Client: What is the starting design, and how does it sit? The target is the YHS domain-containing protein of Singapore grouper iridovirus, or possibly one domain of it.

Target sequence: MPRETRRKNNSRIMPNCWWCFGPSANSGCPVNSSELGDSRQFKMTGWFCHPRCVKAFAVLHASLDPIYKMAPTLTDLFYGERVTPAPWPYKLLDFGGDINRAAWKNLLDSEGSYKETGWTHHRAHPVHAIWDTSKLSTDA

Starting minibinder: SSMSKKEKKEEFKEILEQAIYEANQVIQELEEAIEDLKNGDGEGGGEDAEEAIEALEDFLEQMKSLKRVLEKLKKQYLN

Backbone model:
Amino acid sequence: MPRETRRKNNSRIMPNCWWCFGPSANSGCPVNSSELGDSRQFKMTGWFCHPRCVKAFAVLHASLDPIYKMAPTLTDLFYGERVTPAPWPYKLLDFGGDINRAAWKNLLDSEGSYKETGWTHHRAHPVHAIWDTSKLSTDA
Amino acid sequence: SSMSKKEKKEEFKEILEQAIYEANQVIQELEEAIEDLKNGDGEGGGEDAEEAIEALEDFLEQMKSLKRVLEKLKKQYLN
Repeated sequence: MPRETRRKNNSRIMPNCWWCFGPSANSGCPVNSSELGDSRQFKMTGWFCHPRCVKAFAVLHASLDPIYKMAPTLTDLFYGERVTPAPWPYKLLDFGGDINRAAWKNLLDSEGSYKETGWTHHRAHPVHAIWDTSKLSTDA
Repeated sequence: SSMSKKEKKEEFKEILEQAIYEANQVIQELEEAIEDLKNGDGEGGGEDAEEAIEALEDFLEQMKSLKRVLEKLKKQYLN
């Protein structure tokens, strides 16, 4: 009865966040947007566990690498509101700071939810995300 | 609430206008960089200069495409 396929054996391991290095990263940093067929699509890089981590990464890299020049503003567009950057990760015990991962998560969440904006969680893969802007402009 | 639907729409409009402004600035910077490489004094010649120009022209086309998406979104949002 083995139904093992290469797809199951190739199940992706969720990477660590590129900002805080925490587990279960499931979103990306938008670096571009284009039309693909009838959809608008963000081109994403990296893996991030929280919108505030995306924003912090984007802000840091915007002056270092041209592909991130617009990433801070595109992050705000992607979430439909200004996103407050995460703190530097050296506050975490993992890096010599004084807060644990639960306290870190609570700190990130203290600024708002950053959800239900231009996309849904079934489209939150970091390589590409569909930009459905109808929820931003007409549902109000 | 102090955050009205009108205030949220205005915030999004400001973010979108900032994105369009930034796209225009990046496009201008890329066009100037490409022109500088094409007009460079021999030291930028050859295959390395051609590869740099090609990479910048590809990035420029990506930024122009982004600008078109943003402008289209602005028109739709303001309706």

Consultant: Every structure and binding effect here is predicted by computation, and none is measured. The binder's two helices lie against a target helix bearing Lys69, Met70, Thr73 and Leu77. Its first helix also reaches the target's Glu81 and Arg82 loop, while its second meets the target's Pro66 and the strands carrying Asn32, Ser33 and Arg40.

Client: The opening round changes binder alanine 19 to glycine and glutamine 62 to tyrosine. Ala19 grazes target Met70 and Thr73; Gln62 hydrogen-bonds to target Asn32.

Consultant: Predicted affinity falls sharply. Tyr62 rests against Asn32 and bonds to the target's Val31 backbone, but the binder shifts and loses both salt bridges to target Arg82. Glycine may also loosen the first helix.

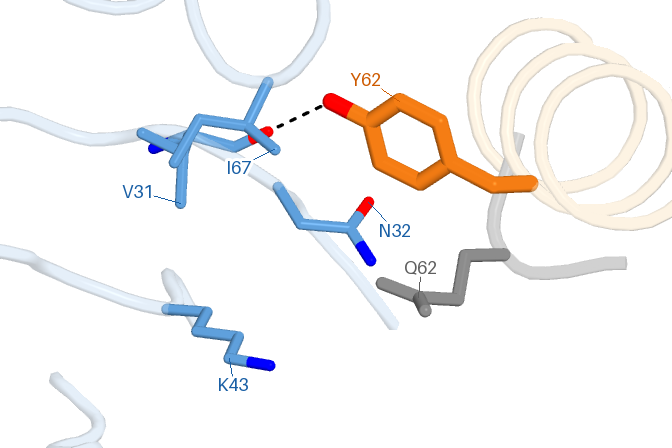
Glutamine 62 to tyrosine near target Val31 and Asn32, with the old side chain gray, the new one orange and target residues blue. Dashes in these pictures mark polar contacts in a single prediction; only those that persist from model to model count as bonds in the text.

Client: What about binder glutamate 11 to tyrosine with glutamate 22 to serine? Glu11 lies against target Glu81 and forms a salt bridge with Arg82. Glu22 contacts target Met70 and hydrogen-bonds to Thr73.

Consultant: The modelled interaction gets much weaker, and no reliable placement emerges. Disturbing two polar attachments together may be responsible.

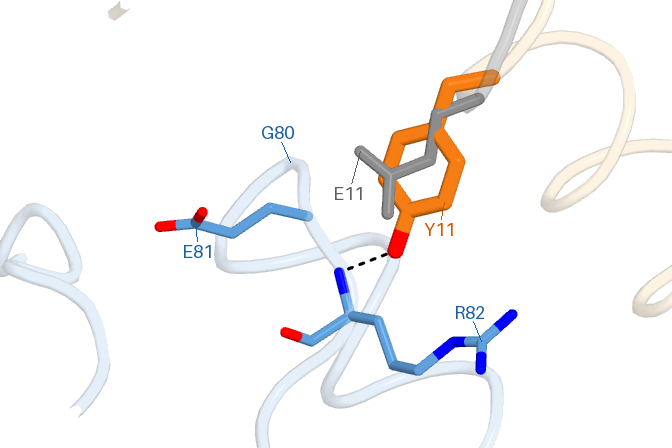
Glutamate 11 to tyrosine beside target Gly80, Glu81 and Arg82.

Client: Next come binder leucine 16 to methionine and leucine 70 to tyrosine. Leu16 rests on target Leu77; Leu70 brushes target Met70 and Leu77.

Consultant: This variant is predicted to bind far more weakly, with its position uncertain. Tyrosine might crowd the hydrophobic center, but there are no dependable contacts to confirm that.

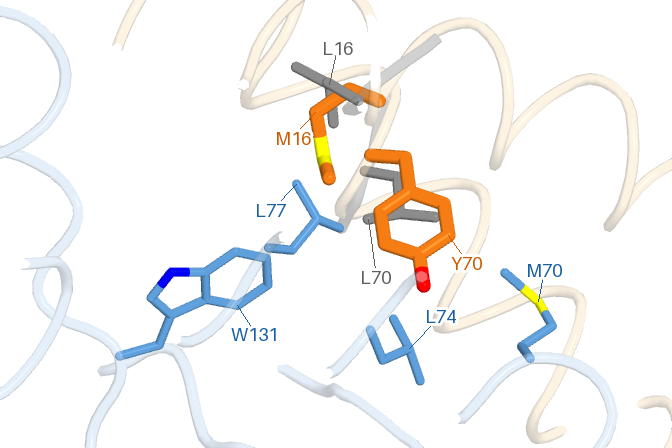
Leucine 70 to tyrosine and leucine 16 to methionine, laid onto the earlier pose near target Met70, Leu74 and Leu77.

Client: And binder glutamate 11 to glutamine with glutamate 22 to leucine, at the contacts with target Arg82 and Thr73?

Consultant: Predicted affinity falls. Gln11 keeps a hydrogen bond to the Arg82 backbone but cannot form the salt bridge. Leu22 retains target Met70 but has no polar group for Thr73. Either loss could contribute.

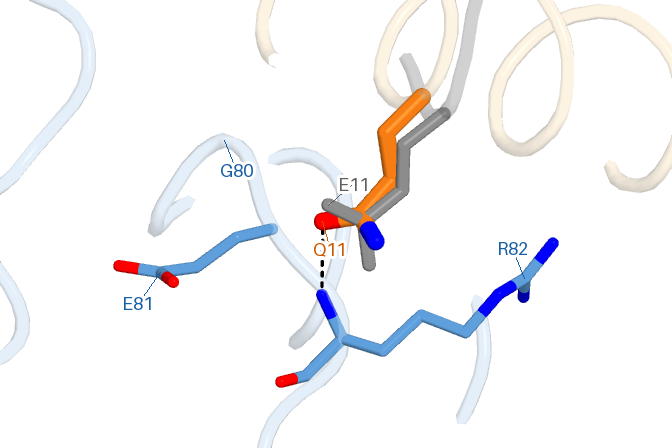
Glutamate 11 to glutamine beside target Glu81 and Arg82.

Client: Now binder glutamate 22 to lysine, valine 26 to isoleucine and phenylalanine 59 to tyrosine. The old residues meet target Met70 and Thr73, Lys69, and Pro66, respectively.

Consultant: The modelled interaction gets weaker, although Ile26 adds contact with Met70 and Tyr59 bonds to the Pro66 backbone. Lys22 gives up the Thr73 hydrogen bond, a plausible cost shared with the previous round.

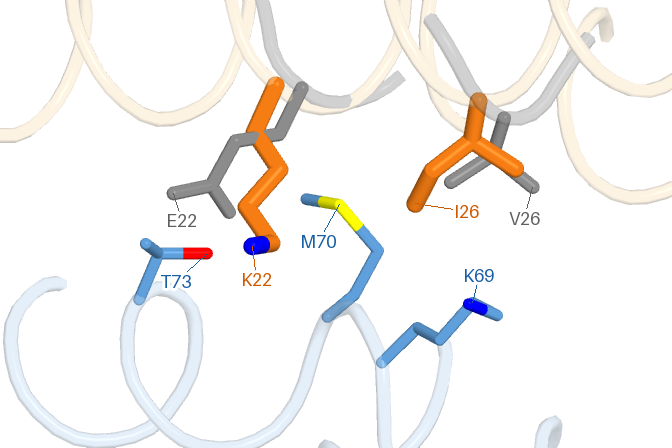
Glutamate 22 to lysine and valine 26 to isoleucine near target Lys69, Met70 and Thr73.

Client: How about binder glutamate 11 to aspartate, at the salt bridge to target Arg82, with alanine 19 to serine, which starts in light contact with target Met70 and Thr73?

Consultant: There is a steep fall in predicted affinity, and the docking becomes uncertain. Aspartate keeps the charge but has less reach, while serine favors helices less than alanine does. Neither can be singled out.

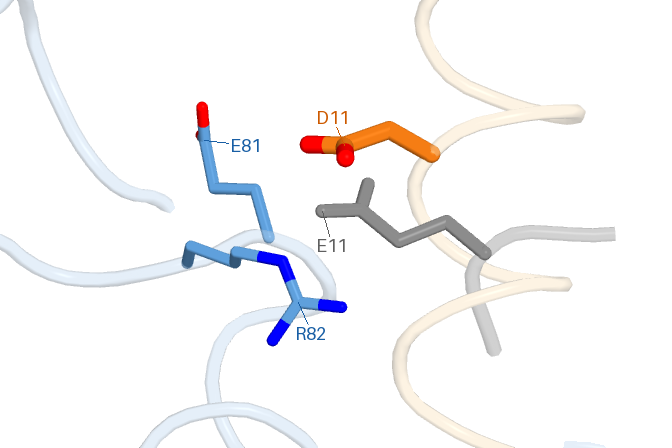
Glutamate 11 to aspartate near target Glu81 and Arg82.

Client: Then binder lysine 5 to tyrosine, alanine 23 to leucine and tyrosine 77 to aspartate. Only Ala23 has a steady contact, with target Met70.

Consultant: The design is predicted to bind more weakly. Leu23 still meets Met70, and the other two remain without steady partners. The binder shifts, and its Phe12 leaves target Gly80, perhaps because leucine needs more room.

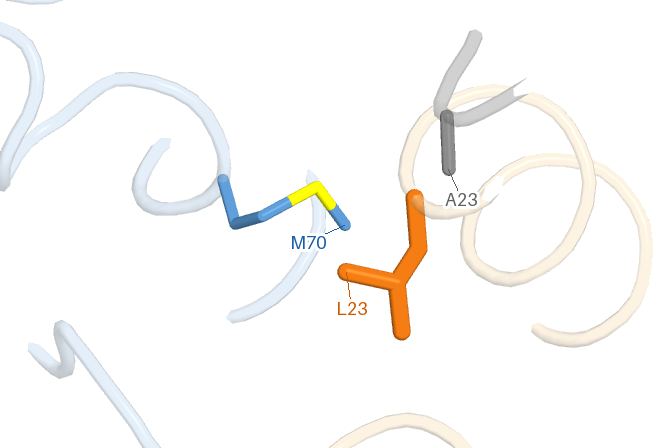
Alanine 23 to leucine against target Met70.

Client: What of binder alanine 23 to valine and valine 26 to phenylalanine? They start against target Met70 and Lys69, respectively.

Consultant: Predicted affinity rises, and this becomes the parent sequence. Val23 keeps Met70, while Phe26 spans both Lys69 and target Pro66. The ring probably covers more of their nonpolar surface, though the two substitutions are not separated here.

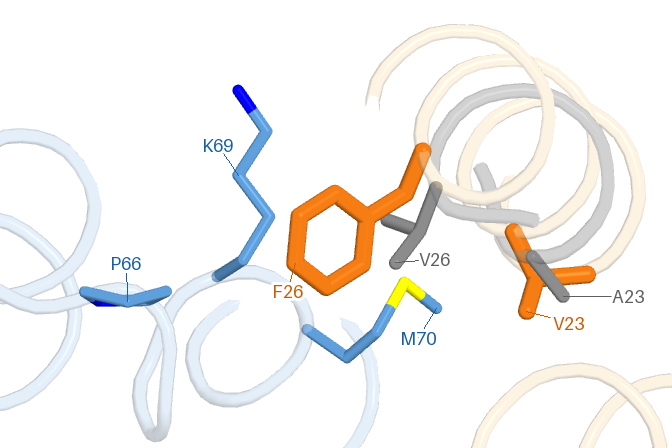
Valine 26 to phenylalanine and alanine 23 to valine beside target Pro66, Lys69 and Met70.

Client: Now binder lysine 8 to arginine, glutamine 62 to glutamate and glutamine 76 to glutamate. Lys8 has no steady partner, Gln62 only skims target Asn32 in this parent, and Gln76 hydrogen-bonds to target Arg40.

Consultant: The modelled interaction is about the same, so the parent sequence stays. Glu76 forms a salt bridge with Arg40, Glu62 still skims Asn32, and Arg8 grazes target Glu81 and Ala140. Trading one polar link for another may offer little.

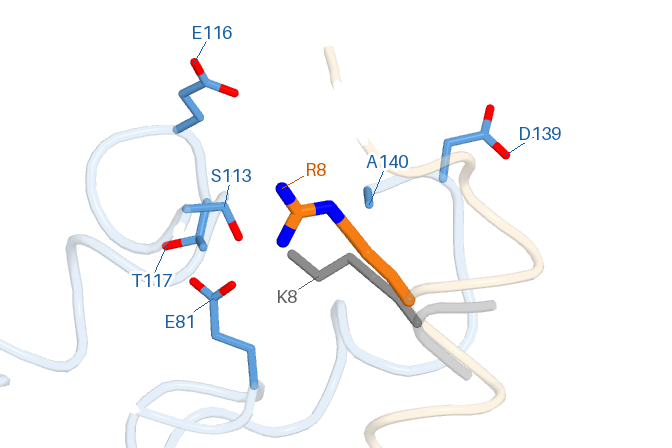
Lysine 8 to arginine near target Glu81 and Ala140.

Client: Consider binder glutamate 14 to arginine and glutamate 22 to tyrosine. Glu14 pairs with target Arg82, and Glu22 meets target Met70 and bonds to Thr73.

Consultant: Predicted affinity drops. Arg14 finds no steady partner, binder Glu11 also loses its salt bridge to Arg82, and Tyr22 keeps only Met70. Charge repulsion from Arg82 and the missing Thr73 bond are both plausible causes.

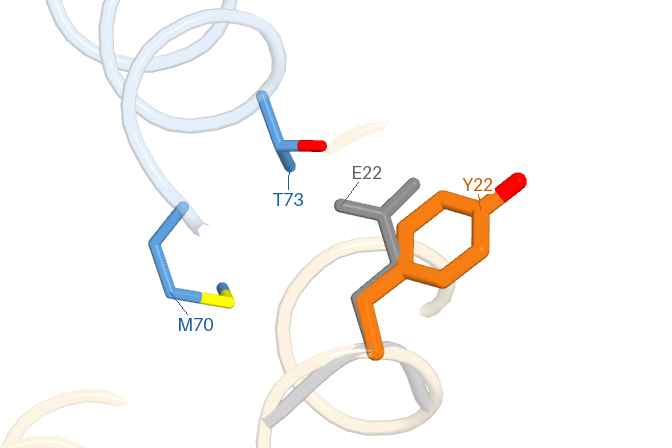
Glutamate 22 to tyrosine beside target Met70 and Thr73.

Client: And binder methionine 3 to isoleucine with isoleucine 15 to tyrosine? Met3 has no lasting target contact; Ile15 nestles among target Asp76, Leu77, Glu81 and Arg82.

Consultant: The variant is predicted to bind much more weakly and has no trustworthy pose. Ile15 is closely surrounded, so I suspect the ring does not fit.

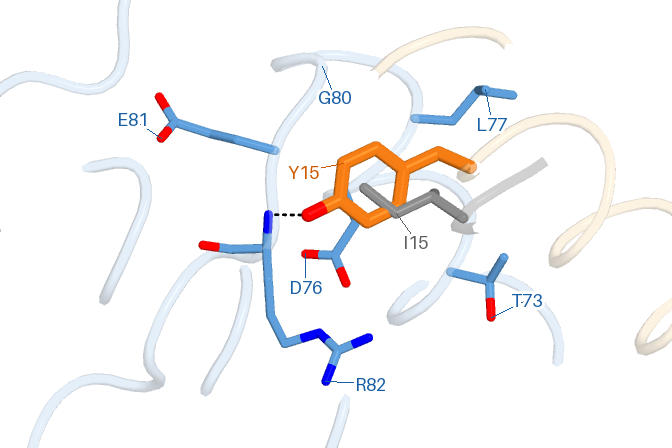
Isoleucine 15 to tyrosine among target Asp76, Leu77, Glu81 and Arg82.

Client: Next are binder glutamate 11 to leucine, phenylalanine 59 to leucine and leucine 73 to valine. Glu11 pairs with target Arg82 but sits near the like-charged Glu81. Phe59 touches target Pro66, and Leu73 touches target Arg40 and Trp131.

Consultant: The modelled interaction gets stronger, and all three enter the parent sequence. Leu59 and Val73 keep the same partners. Leu11 gives up the polar bonds but still lies against Glu81 and Arg82. Nonpolar packing without charge repulsion may help, though the credit could be shared.

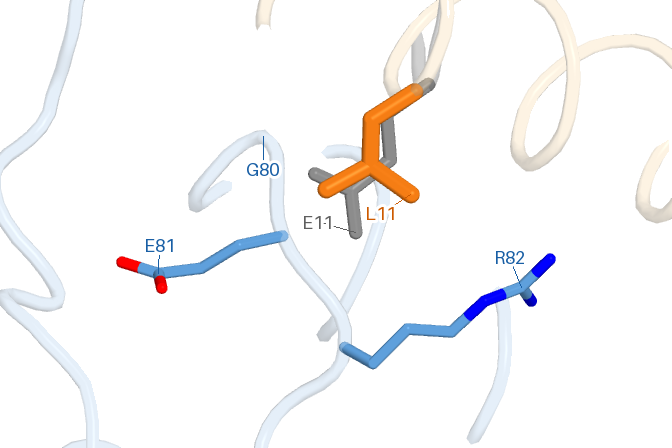
Glutamate 11 to leucine beside target Glu81 and Arg82.

Client: What about binder phenylalanine 26 to leucine and leucine 66 to phenylalanine? Phe26 covers target Pro66 and Lys69; Leu66 sits among target Asn32, Ser33, Met70 and Leu74.

Consultant: Predicted affinity falls a long way. Phe66 keeps those neighbors, but binder Leu26 and Leu59 both lose Pro66, and binder Val69 leaves Ser33. The larger ring at position 66 may wedge the surfaces apart while Leu26 covers less.

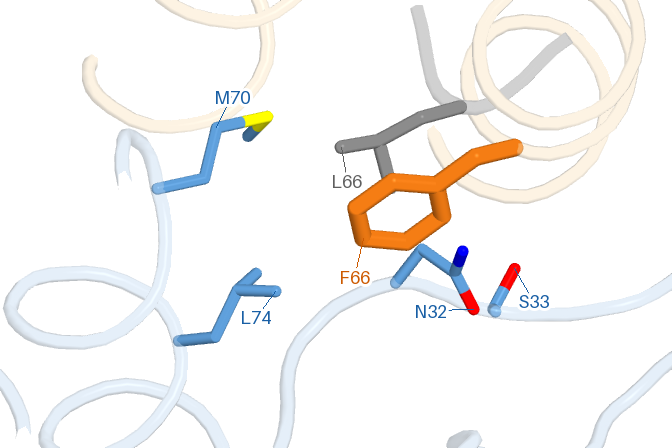
Leucine 66 to phenylalanine among target Asn32, Ser33, Met70 and Leu74.

Client: Then binder leucine 11 to arginine and leucine 66 to methionine. Leu11 rests against target Glu81 and Arg82, and Leu66 occupies that same four-residue site.

Consultant: This pair is predicted to bind more weakly. Arg11 only brushes the target loop, forming no salt bridge with Glu81, and Met66 loses target Ser33. Both seem to fit less snugly than leucine.

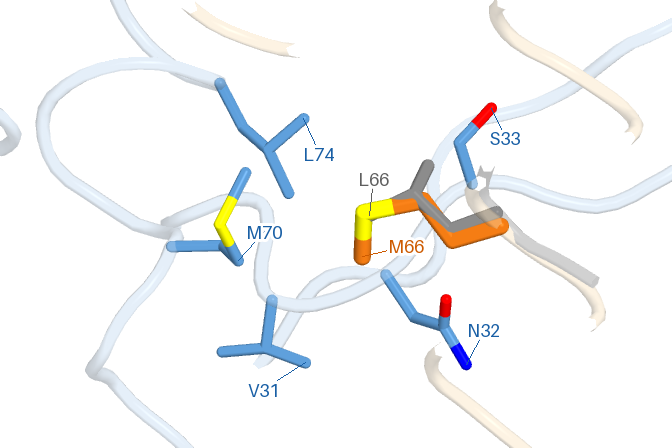
Leucine 66 to methionine near target Asn32, Ser33, Met70 and Leu74.

Client: How do binder lysine 5 to methionine, valine 23 to alanine and glutamate 29 to glutamine fare? Lys5 has no steady partner, Val23 touches target Met70, and Glu29 forms a salt bridge with target Lys69.

Consultant: Predicted affinity holds roughly level, and the parent sequence is retained. Met5 stays unengaged, Ala23 still reaches Met70, and Gln29 only grazes Lys69. That salt bridge looks dispensable, and the earlier gain may owe more to Phe26 than to Val23.

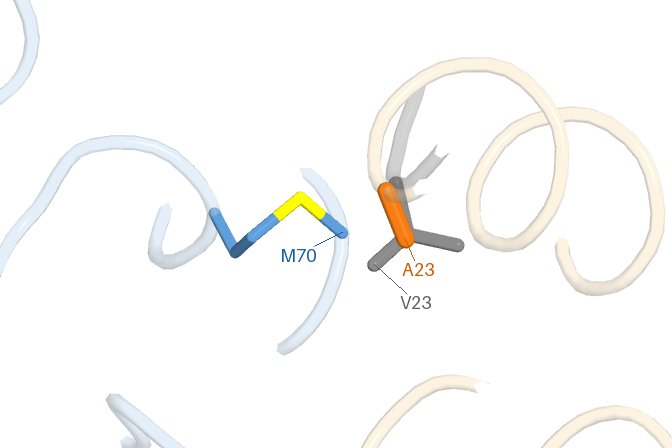
Valine 23 to alanine beside target Met70.

Client: Now binder leucine 11 to tyrosine, glutamate 14 to glutamine and valine 69 to alanine. Leu11 meets target Glu81 and Arg82, Glu14 pairs with Arg82, and Val69 lies on target Ser33 and Ser34.

Consultant: The modelled interaction becomes far weaker. Tyr11 keeps its neighbors, but Gln14 loses the salt bridge and Ala69 scarcely reaches Ser33. The binder shifts, separating its Lys72 from target Glu35 and its Tyr77 from target Leu136. Losses on both helices probably add up.

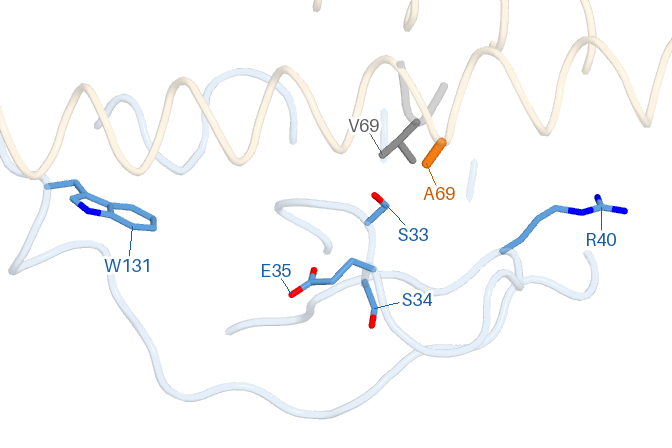
Valine 69 to alanine near target Ser33, Ser34 and Glu35.

Client: And binder phenylalanine 12 to tryptophan with glutamate 29 to leucine? Phe12 contacts target Leu77, Trp119 and Leu136, while Glu29 pairs with target Lys69.

Consultant: Predicted affinity is essentially unchanged, so neither is carried forward. Trp12 keeps Leu77 and Leu136, exchanging Trp119 for target Trp131 and Thr133, which suggests room for either ring. Leu29 has no steady contact, again implying that its salt bridge matters little.

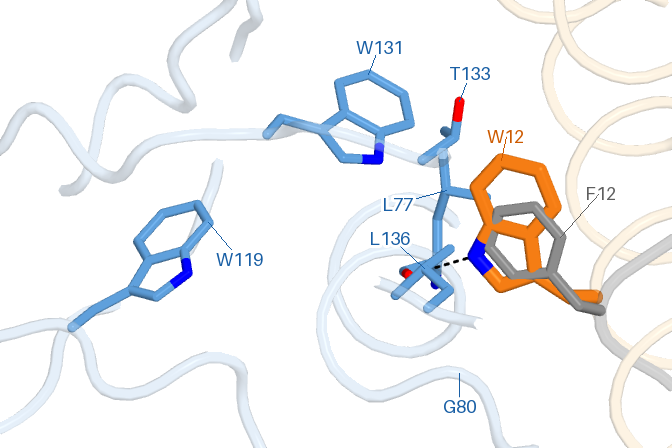
Phenylalanine 12 to tryptophan among target Leu77, Trp119, Trp131, Thr133 and Leu136.

Client: What happens with binder isoleucine 15 to tryptophan, phenylalanine 26 to tryptophan and tyrosine 77 to valine? Ile15 touches target Asp76, Leu77 and Glu81; Phe26, target Pro66 and Lys69; and Tyr77, target Leu136.

Consultant: The design is predicted to bind far more weakly, with no dependable placement. Crowding at position 15 would fit the tyrosine result too, although either companion substitution could contribute.

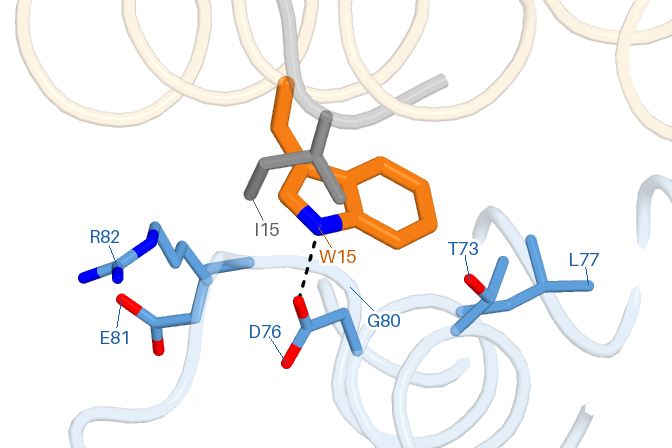
Isoleucine 15 to tryptophan near target Asp76, Leu77 and Glu81.

Client: Take binder glutamine 62 to asparagine, leucine 66 to phenylalanine and tyrosine 77 to methionine. Gln62 hydrogen-bonds to target Asn32, Leu66 meets target Asn32, Ser33, Met70 and Leu74, and Tyr77 rests on target Leu136.

Consultant: Predicted affinity falls steeply. The shorter Asn62 loses its hydrogen bond, Phe66 loses Asn32, and Met77 hardly reaches Leu136. Binder Gln76 also lets go of target Arg40. The second helix appears less well seated.

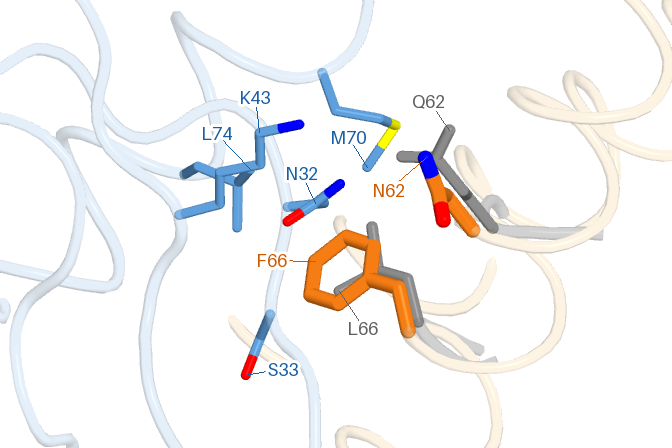
Leucine 66 to phenylalanine and glutamine 62 to asparagine near target Asn32, Ser33, Met70 and Leu74.

Client: Which design comes out best overall?

Consultant: The parent sequence carrying Leu11, Val23, Phe26, Leu59 and Val73. It is predicted to bind much more tightly than the starting design, and its interface is modelled with confidence.

Final sequence: SSMSKKEKKELFKEILEQAIYEVNQFIQELEEAIEDLKNGDGEGGGEDAEEAIEALEDLLEQMKSLKRVLEKVKKQYLN

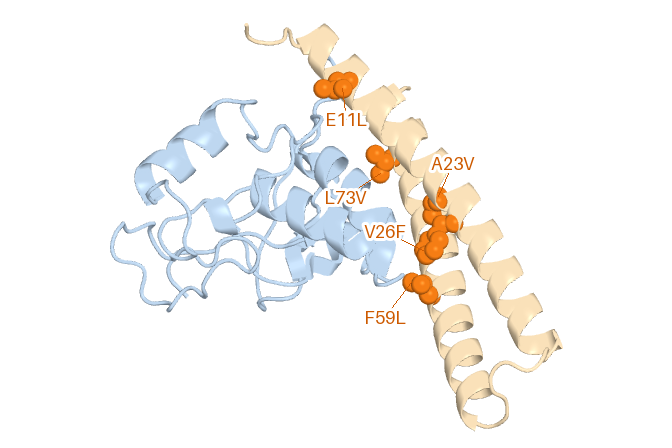
The final complex, with the target pale blue, the binder pale orange and side chains that differ from the start as orange spheres.

Client: So what does this target want from a binder?

Consultant: The predictions favor a closely fitted hydrophobic center, though the substitutions come in groups and individual roles are inferred. On the binder, that means Ile15 and Leu16 against target Leu77, Leu66 against target Met70 and Leu74, and alanine or valine at position 23. Binder Phe26 covers target Pro66 and Lys69, Leu11 lies along target Glu81 and Arg82, and position 12 accepts either phenylalanine or tryptophan. The second helix adds Leu59 at target Pro66, Val69 at target Ser33, Val73 at target Trp131 and Tyr77 at target Leu136.

Among polar contacts, the predictions favor keeping binder Glu22 for target Thr73 and Glu14 for target Arg82, with glutamine or glutamate at positions 62 and 76. Binder Glu29 appears optional. They argue against aromatic rings at binder positions 11, 15, 66 and 70, glycine or serine in place of Ala19, and positive charges facing target Arg82.